Nanobody design against a MazG-like nucleotide pyrophosphohydrolase

Target sequence: MTITPSTVEALRELQQTCGDTAASKGFHDDRPVEGPELANWQGNKLLLIVSEVVEAHDEIRNGKAATKTYYPTSVGVDTGAPHKPEGVPSEIADAVIRCFDFAYTEGFDLAGIIAEKLIYNASRERLHGKKF

Starting nanobody (numbered sequentially, not by an antibody scheme): QVQLVESGGGLVQAGGSLRLSCAASGSGVDISTYGWYRQAPGKQRDFLAVISSSGSTLYADSVKGRFTISRDNAKNTAYLQMNSLKVEDTAVYYCAAILKANKDYVYWGQGTQVTVSS

This is the structural model for those sequences.
């Protein structure tokens, strides 16, 4: 299975948007230039991705269906402010956004890597044991 | 603001055990995720484990089966139980925490030394 060039380009645009948004909020301002401090900063960003995934798991442990997005507000109360999405799909979206932001700041083409891995995965037989 | 203080480090013989604690303090502290890392001299900080507010965990392969992360939410404290210690586990051990109120920042403790002798 492969993805089209137009899909790859759309993912590159998404990477740019995720990175630009995080930059506009100052989330890259403290990135060190090089050395052990940079490696630590990169590790912090990766931990934040992991935290979104474990929060998605918490939603399931708390009885929410994996497909449920919800917007917490009291019944009968509406302030007019935007409601924050919550739930498994929201936490997974946060994780994906952080992945593209990381690729943006570290300067790699996540869309291109995804395409390469899908080609490799498609070259393998179903159940891996039928032929190689 | 949030302060993290690790304790329980020290000298231990190979094959032994230690239990580290990470006490979180501060006004209105509510920790979403705790993590444990370690850093040996001259090396980068290595990931060990994380635990969510409801107890979901993830471990690095190098410590899976030997180390156990846990937390006590009433005490705002995380723990790392380290069993079957090896000389290679010698490092400064750091606690990390992410607040529910601000999931864009990682708080770090000052670290506690663990030394494993052969």
């Amino acid at each position: 299975m492969t993805i089209t060039p137009s899909t790859v380009e759309a993912l590159r645009e998404l990477q740019q948007t995720c990175g630009d948004t995080a930059a506009s909020k100052g989330f890259h301002d403290d990135r060190p230039v090089e050395g052990p401090e940079l490696a630590n900063w990169q590790g912090n960003k990766l931990l934040l991705i992991v935290s979104e995934v474990v929060e998605a798991h918490d939603e399931i442990r708390n009885g929410k269906a994996a497909t449920k997005t919800y917007y917490p507000t009291s019944v009968g109360v509406d302030t007019g402010a935007p409601h924050k999405p919550e739930g498994v799909p929201s936490e997974i979206a946060d994780a994906v956004i952080r992945c593209f932001d990381f690729a943006y700041t570290e300067g790699f083409d996540l869309a291109g890597i995804i395409a390469e891995k899908l080609i490799y995965n498609a070259s393998r037989e179903r159940l891996h044991g039928k032929k190689f | 603001q949030v302060q993290l203080v690790e304790s329980g480090g020290g000298l231990v013989q190979a094959g032994g055990s230690l239990r580290l604690s990470c006490a979180a303090s501060g006004s209105g502290v509510d920790i979403s995720t705790y993590g444990w890392y370690r850093q040996a001299p001259g090396k980068q900080r290595d990931f060990l484990a994380v635990i969510s507010s409801s107890g979901s965990t993830l471990y690095a392969d190098s410590v899976k089966g030997r180390f156990t992360i846990s937390r006590d939410n009433a005490k705002n404290t995380a723990y790392l139980q380290m069993n079957s210690l090896k000389v290679e586990d010698t490092a400064v051990y750091y606690c990390a925490a992410i607040l529910k109120a601000n999931k864009d920042y990682v708080y770090w403790g000052q670290g506690t030394q663990v030394t494993v002798s052969s």

All structures and binding outcomes here are computed predictions, with no measured affinities behind them.

Q: Trial 1 makes the binder mutations S32->R, S52->A and V106->F. On the target, S32 hydrogen-bonds to E55, S52 touches V54 and bonds to D58, and V106 rests against N44, L47 and L48. Would this variant be preferred over the starting design?

A: No, predicted binding is about the same, so the start remains the current lead. R32 forms salt bridges with target E52 and E91 and F106 keeps valine's partners, but A52 cannot hydrogen-bond through its side chain, and binder I98 loses target L47. Gains and losses may cancel.

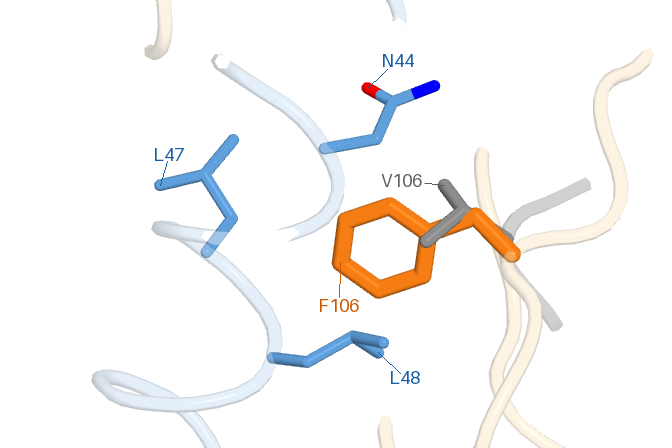
V106->F beside target N44, L47 and L48, with the old side chain gray, the new one orange and target residues blue. Dashes in these pictures mark polar contacts in a single prediction; the text counts only contacts that most of the models share.

Q: Trial 2 combines T33->Y, S56->R and L58->V. T33 lies against target S51, S56 hydrogen-bonds to target H57 and D58, and L58 grazes target V50. Do these mutations leave the target more firmly bound?

A: No, less firmly in the prediction. The variant has no reliable placement on the target. Two small polar contact residues become bulky, which may crowd the interface, though no single mutation can be blamed.

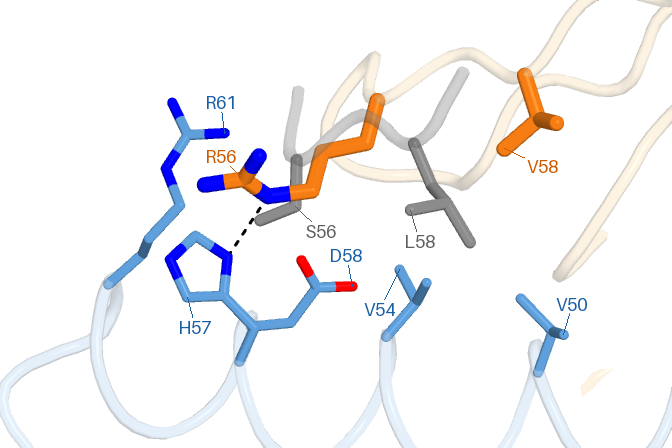
S56->R and L58->V near target V50, V54, H57, D58 and R61.

Q: Trial 3 tests S52->G in CDR2, where the serine touches target V54 and hydrogen-bonds to D58. In what direction, if any, would binding move?

A: Upward, by prediction, and this becomes the current lead. G52 itself makes little contact, but the backbone at binder S53 and S54 now bonds to target D58, replacing S54's side-chain bond there, and S54 also reaches target N62. Glycine probably lets the loop settle against the helix.

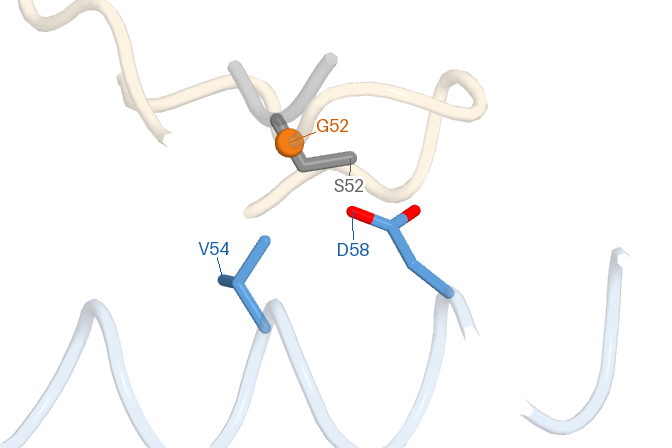
S52->G beside target V54 and D58.

Q: Trial 4 makes S53->T, at a residue whose backbone hydrogen-bonds to target D58. Does this bring about stronger binding?

A: No, computed binding roughly matches the current lead, which stays. T53 keeps the same bond, and a backbone contact plausibly gains little from an extra side-chain methyl.

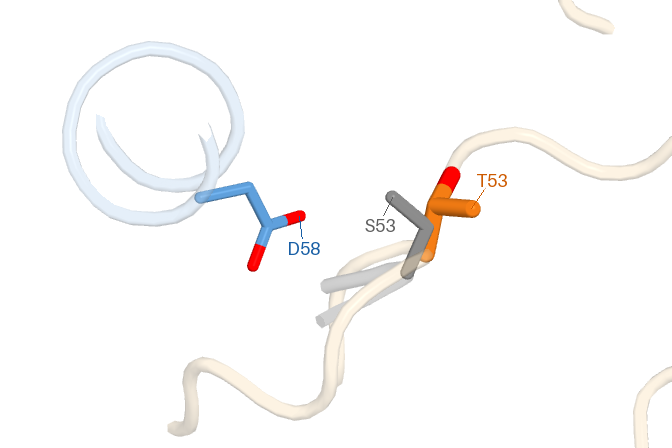
S53->T beside target D58.

Q: Trial 5 brings together S54->L, S56->M and D104->G. On the target, S54 bonds to D58, R61 and N62, S56 touches H57 and bonds to D58, and D104 meets F27 and forms a salt bridge with R98. Would the variant bind better or worse?

A: Far worse, the prediction says, with no dependable binding position. Hydrophobic side chains replace both serine hydroxyls while the salt bridge is removed, so two polar patches may suffer at once.

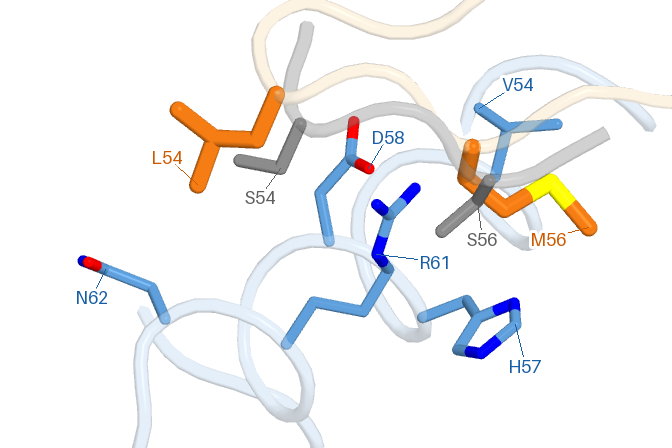
S54->L and S56->M near target V54, H57, D58, R61 and N62.

Q: Trial 6 introduces S32->Y, V50->W and S54->H. S32 bonds to target E55, binder V50 skims target L47, V50 and V54, and S54 bonds to target D58, R61 and N62. Could this cost the binder some grip?

A: Yes, the modelled grip loosens greatly, and the binder's placement is uncertain. Three rings replace small side chains, perhaps more bulk than fits against the helix.

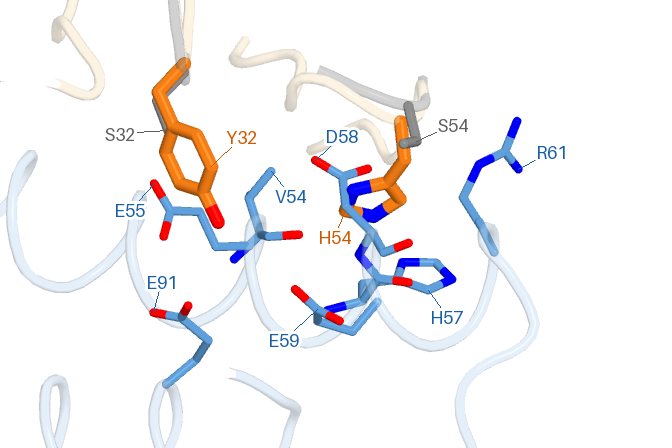
S54->H and S32->Y, laid onto the earlier design's pose, near target E55, D58, R61 and E91.

Q: Trial 7 applies G52->W, S54->F and I98->L. On the target, G52 lies lightly against V54 and D58, S54 bonds to D58, R61 and N62, and I98 contacts L47 and L48. Would this variant be preferred over the current lead?

A: No, the current lead is predicted to bind far better, and no trustworthy complex emerges. Aromatic side chains could block CDR2's close backbone approach, although I98->L may also contribute.

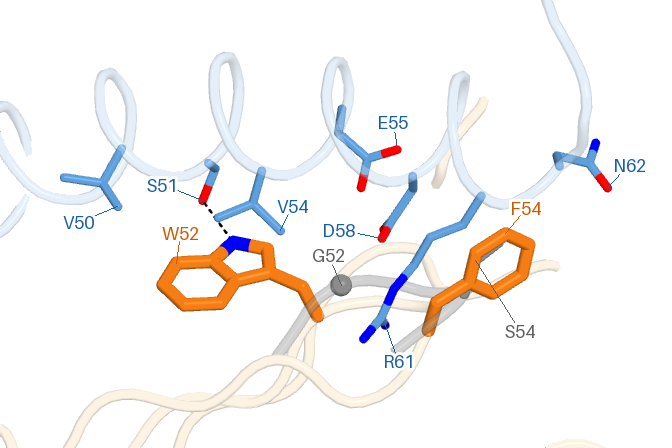
G52->W and S54->F near target V54, E55, D58, R61 and N62.

Q: Trial 8 makes V50->Y, D104->Y and V106->E. Binder V50 grazes target L47, V50 and V54, D104 meets target F27 and R98, and V106 sits against target L47 and L48. Is the target held more firmly?

A: No, far less firmly by prediction, with no settled binding position. A charge beside two leucines is likely costly, but the added tyrosines or the lost salt bridge could matter as much.

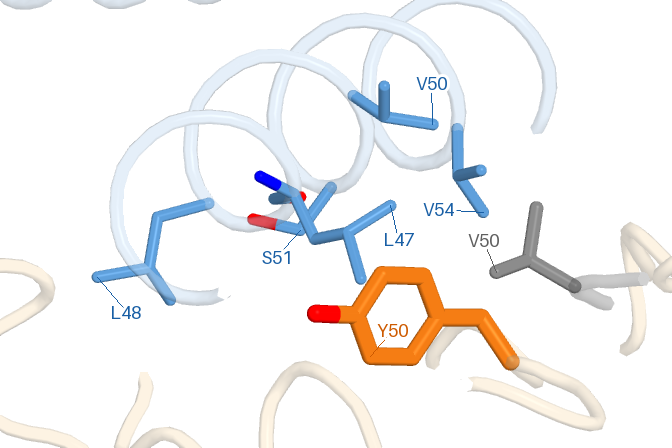
V50->Y near target L47, L48, V50, S51 and V54.

Q: Trial 9 combines S32->I, S54->A and Y105->F. S32 bonds to target E55, S54 bonds to target D58, R61 and N62, and Y105 has no consistent partner. Which way, if any, would binding move?

A: Upward in the model, and all three mutations enter the current lead. I32 leans on target E55, F105 brushes target L48, and binder T33 gains a hydrogen bond to target S51. A54 gives up target N62 but keeps its backbone bonds to D58 and R61, suggesting that its hydroxyl is dispensable. The credit cannot be divided.

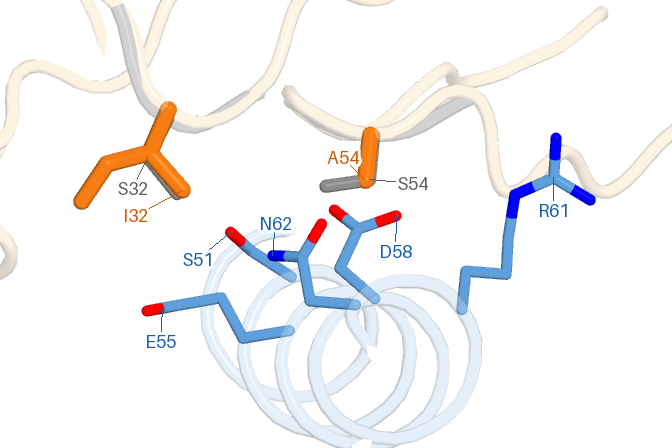
S54->A and S32->I near target S51, E55, D58, R61 and N62.

Q: Trial 10 tests S56->Q. The serine touches target H57 and hydrogen-bonds to D58 through both side chain and backbone. Does stronger binding result?

A: No, predicted binding weakens. Q56 bonds to target H57 but lets go of D58, as do binder S53 and A54, and a few new contacts elsewhere do not compensate. Glutamine is polar but probably too long to reproduce serine's close fit.

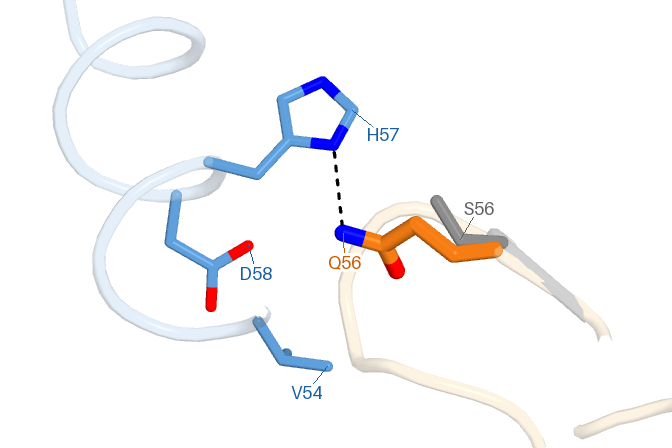
S56->Q near target V54, H57 and D58, with the old binder laid onto the new pose.

Q: Trial 11 makes A54->R, S56->W and D104->A. On the target, A54's backbone bonds to D58 and R61, S56 engages H57 and D58, and D104 meets F27 and R98. Would the variant bind better or worse?

A: It is expected to bind far worse, and its docking is unreliable. Large side chains again enter CDR2 as position 104 loses its polar group, so either change, or both, may be responsible.

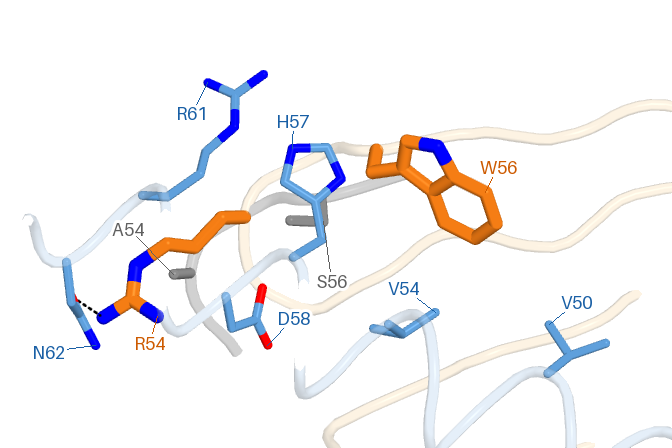
A54->R and S56->W near target V54, H57, D58, R61 and N62.

Q: Trial 12 introduces I51->V, S53->K and D104->N. I51 grazes target V54, S53's backbone bonds to target D58, and D104 touches target F27 and pairs with R98. Could the binder lose some grip?

A: No, the predicted grip tightens, and all three carry forward into the current lead. V51 and K53 keep the old contacts, while N104 stays against target F27 and swaps the salt bridge for a hydrogen bond to R98. The contacts do not explain the gain, though added positive charge might suit this acidic surface.

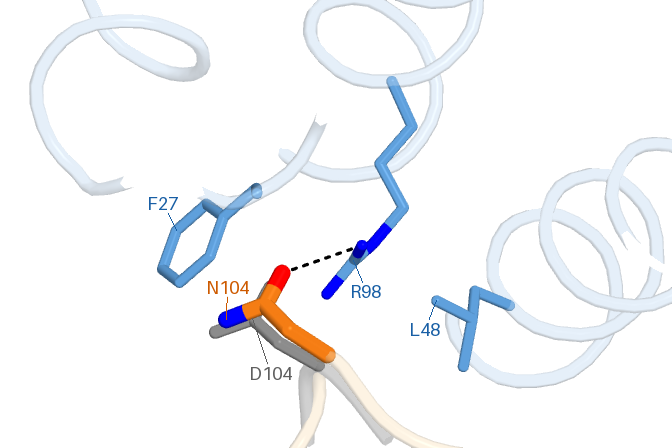
D104->N near target F27, L48 and R98.

Q: Trial 13 applies G52->T, A96->P and I98->L. On the target, G52 skims V54 and D58, A96 just reaches L47, and I98 contacts L47 and L48. Would this variant be preferred?

A: No, the current lead binds far better in the prediction, and the variant cannot be placed with confidence. Threonine may crowd CDR2 and proline may distort the base of CDR3, while leucine's own effect remains unknown.

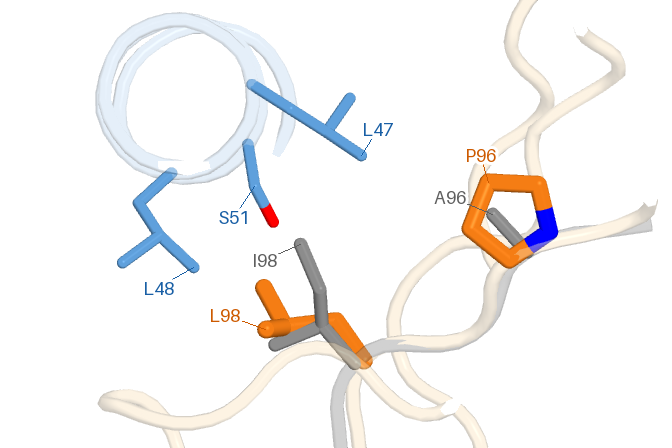
I98->L and A96->P near target L47, L48 and S51.

Q: Trial 14 tests V106->L, where the CDR3 valine nestles against target N44, L47 and L48. Does this leave the target more firmly bound?

A: No, less firmly, as modelled. L106 keeps those partners, but binder I98 loses target L47, as it does in the trial containing F106. A larger side chain here may displace its neighbour instead of adding useful contact.

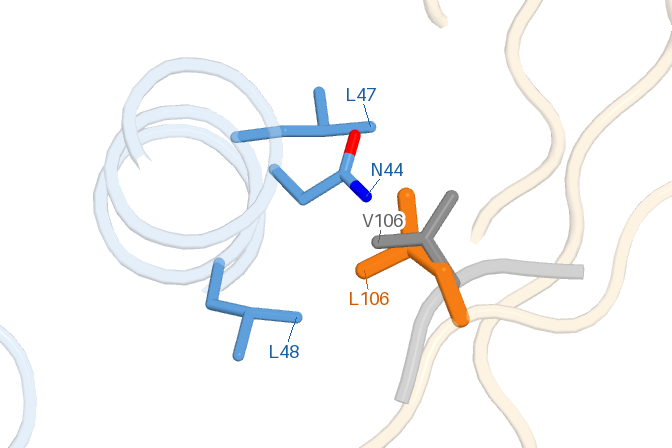
V106->L beside target N44, L47 and L48.

Q: Trial 15 makes A96->V at the base of CDR3, where alanine only brushes target L47. In what direction, if any, would binding move?

A: Upward, by prediction, making this the current lead. V96 still touches target L47 only lightly, but the binder's framework gains contacts, F47 with target L47 and R45 with target N40. The larger hydrophobic side chain may help indirectly by seating that face of the nanobody.

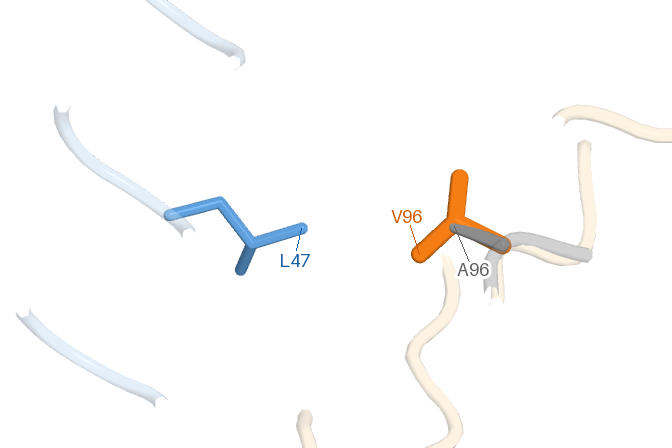
A96->V beside target L47.

Q: Trial 16 tests S56->D, replacing the serine that touches target H57 and hydrogen-bonds to D58. Does it bring about stronger binding?

A: No, computed binding weakens sharply. D56 bonds to target H57 but loses D58, and binder T33 and F47 lose their snug contacts with target S51 and L47. Repulsion between the two aspartates probably adds to the cost of losing serine's bonds.

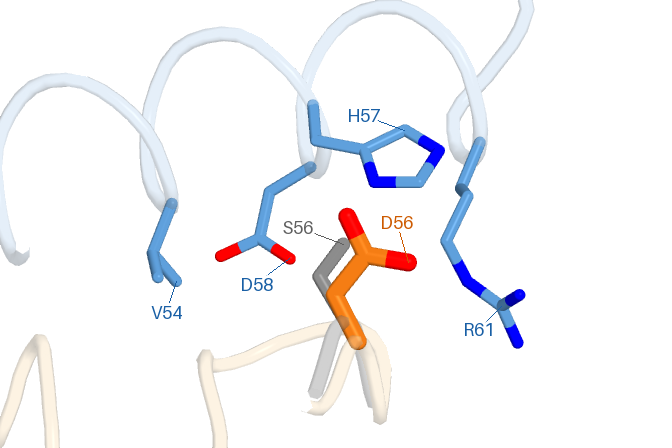
S56->D near target V54, H57, D58 and R61.

Q: Trial 17 combines S56->L, F105->P and V106->A. On the target, S56 engages H57 and D58, F105 brushes L48, and V106 rests against N44, L47 and L48. Would the variant bind better or worse?

A: Far worse, the model predicts. L56 touches target V54 and H57 without bonding to D58, P105 has no steady partner, and A106 only grazes target N44. Binder K103 also loses its backbone bond to target R98. Both the polar and the hydrophobic anchors appear to suffer.

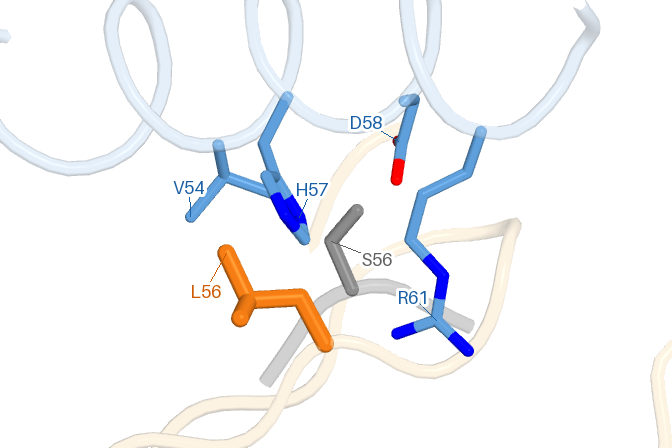
S56->L near target V54, H57, D58 and R61.

The best design overall comes from trial 15 and carries S32->I, I51->V, S52->G, S53->K, S54->A, A96->V, D104->N and Y105->F. It is predicted to bind far better than the start, with a confidently modelled interface.

Final sequence: QVQLVESGGGLVQAGGSLRLSCAASGSGVDIITYGWYRQAPGKQRDFLAVVGKAGSTLYADSVKGRFTISRDNAKNTAYLQMNSLKVEDTAVYYCVAILKANKNFVYWGQGTQVTVSS

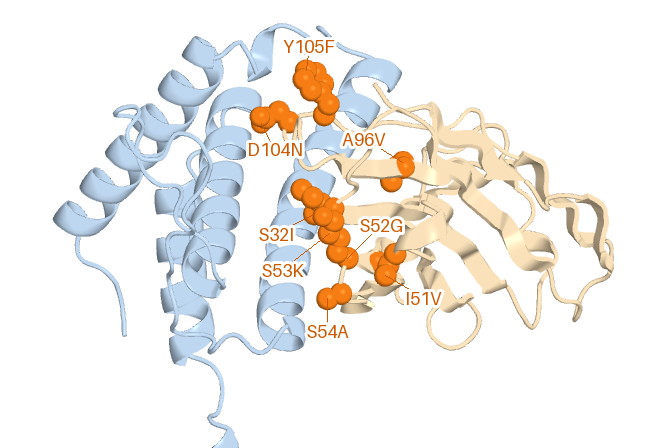
The final complex, with the target pale blue, the binder pale orange and side chains that differ from the start as orange spheres.

Against this target, the predictions favor a compact CDR2 that brings its backbone up to target D58 and R61. That means glycine at binder position 52, a small residue at 54 and serine at 56, where both isolated replacements lose target D58. Position 53 bonds through its backbone and is more permissive.

Around target L47 and L48, they favor hydrophobic side chains of the right size: binder I98 and V106, supported by Y37, F47 and V96. Binder W108 hydrogen-bonds to target N44, while I32 and T33 meet target E55 and S51. Binder K103, never mutated, supplies a positive charge to target E52, E55 and E91, despite the nearby target K84. Position 104 lies against target F27 and apparently need not be charged.

The predictions argue against longer or acidic residues at binder position 56 and against leucine at 106. Bulk at 50, 52 or 54 and proline in CDR3 also look risky, though these appear only alongside other mutations.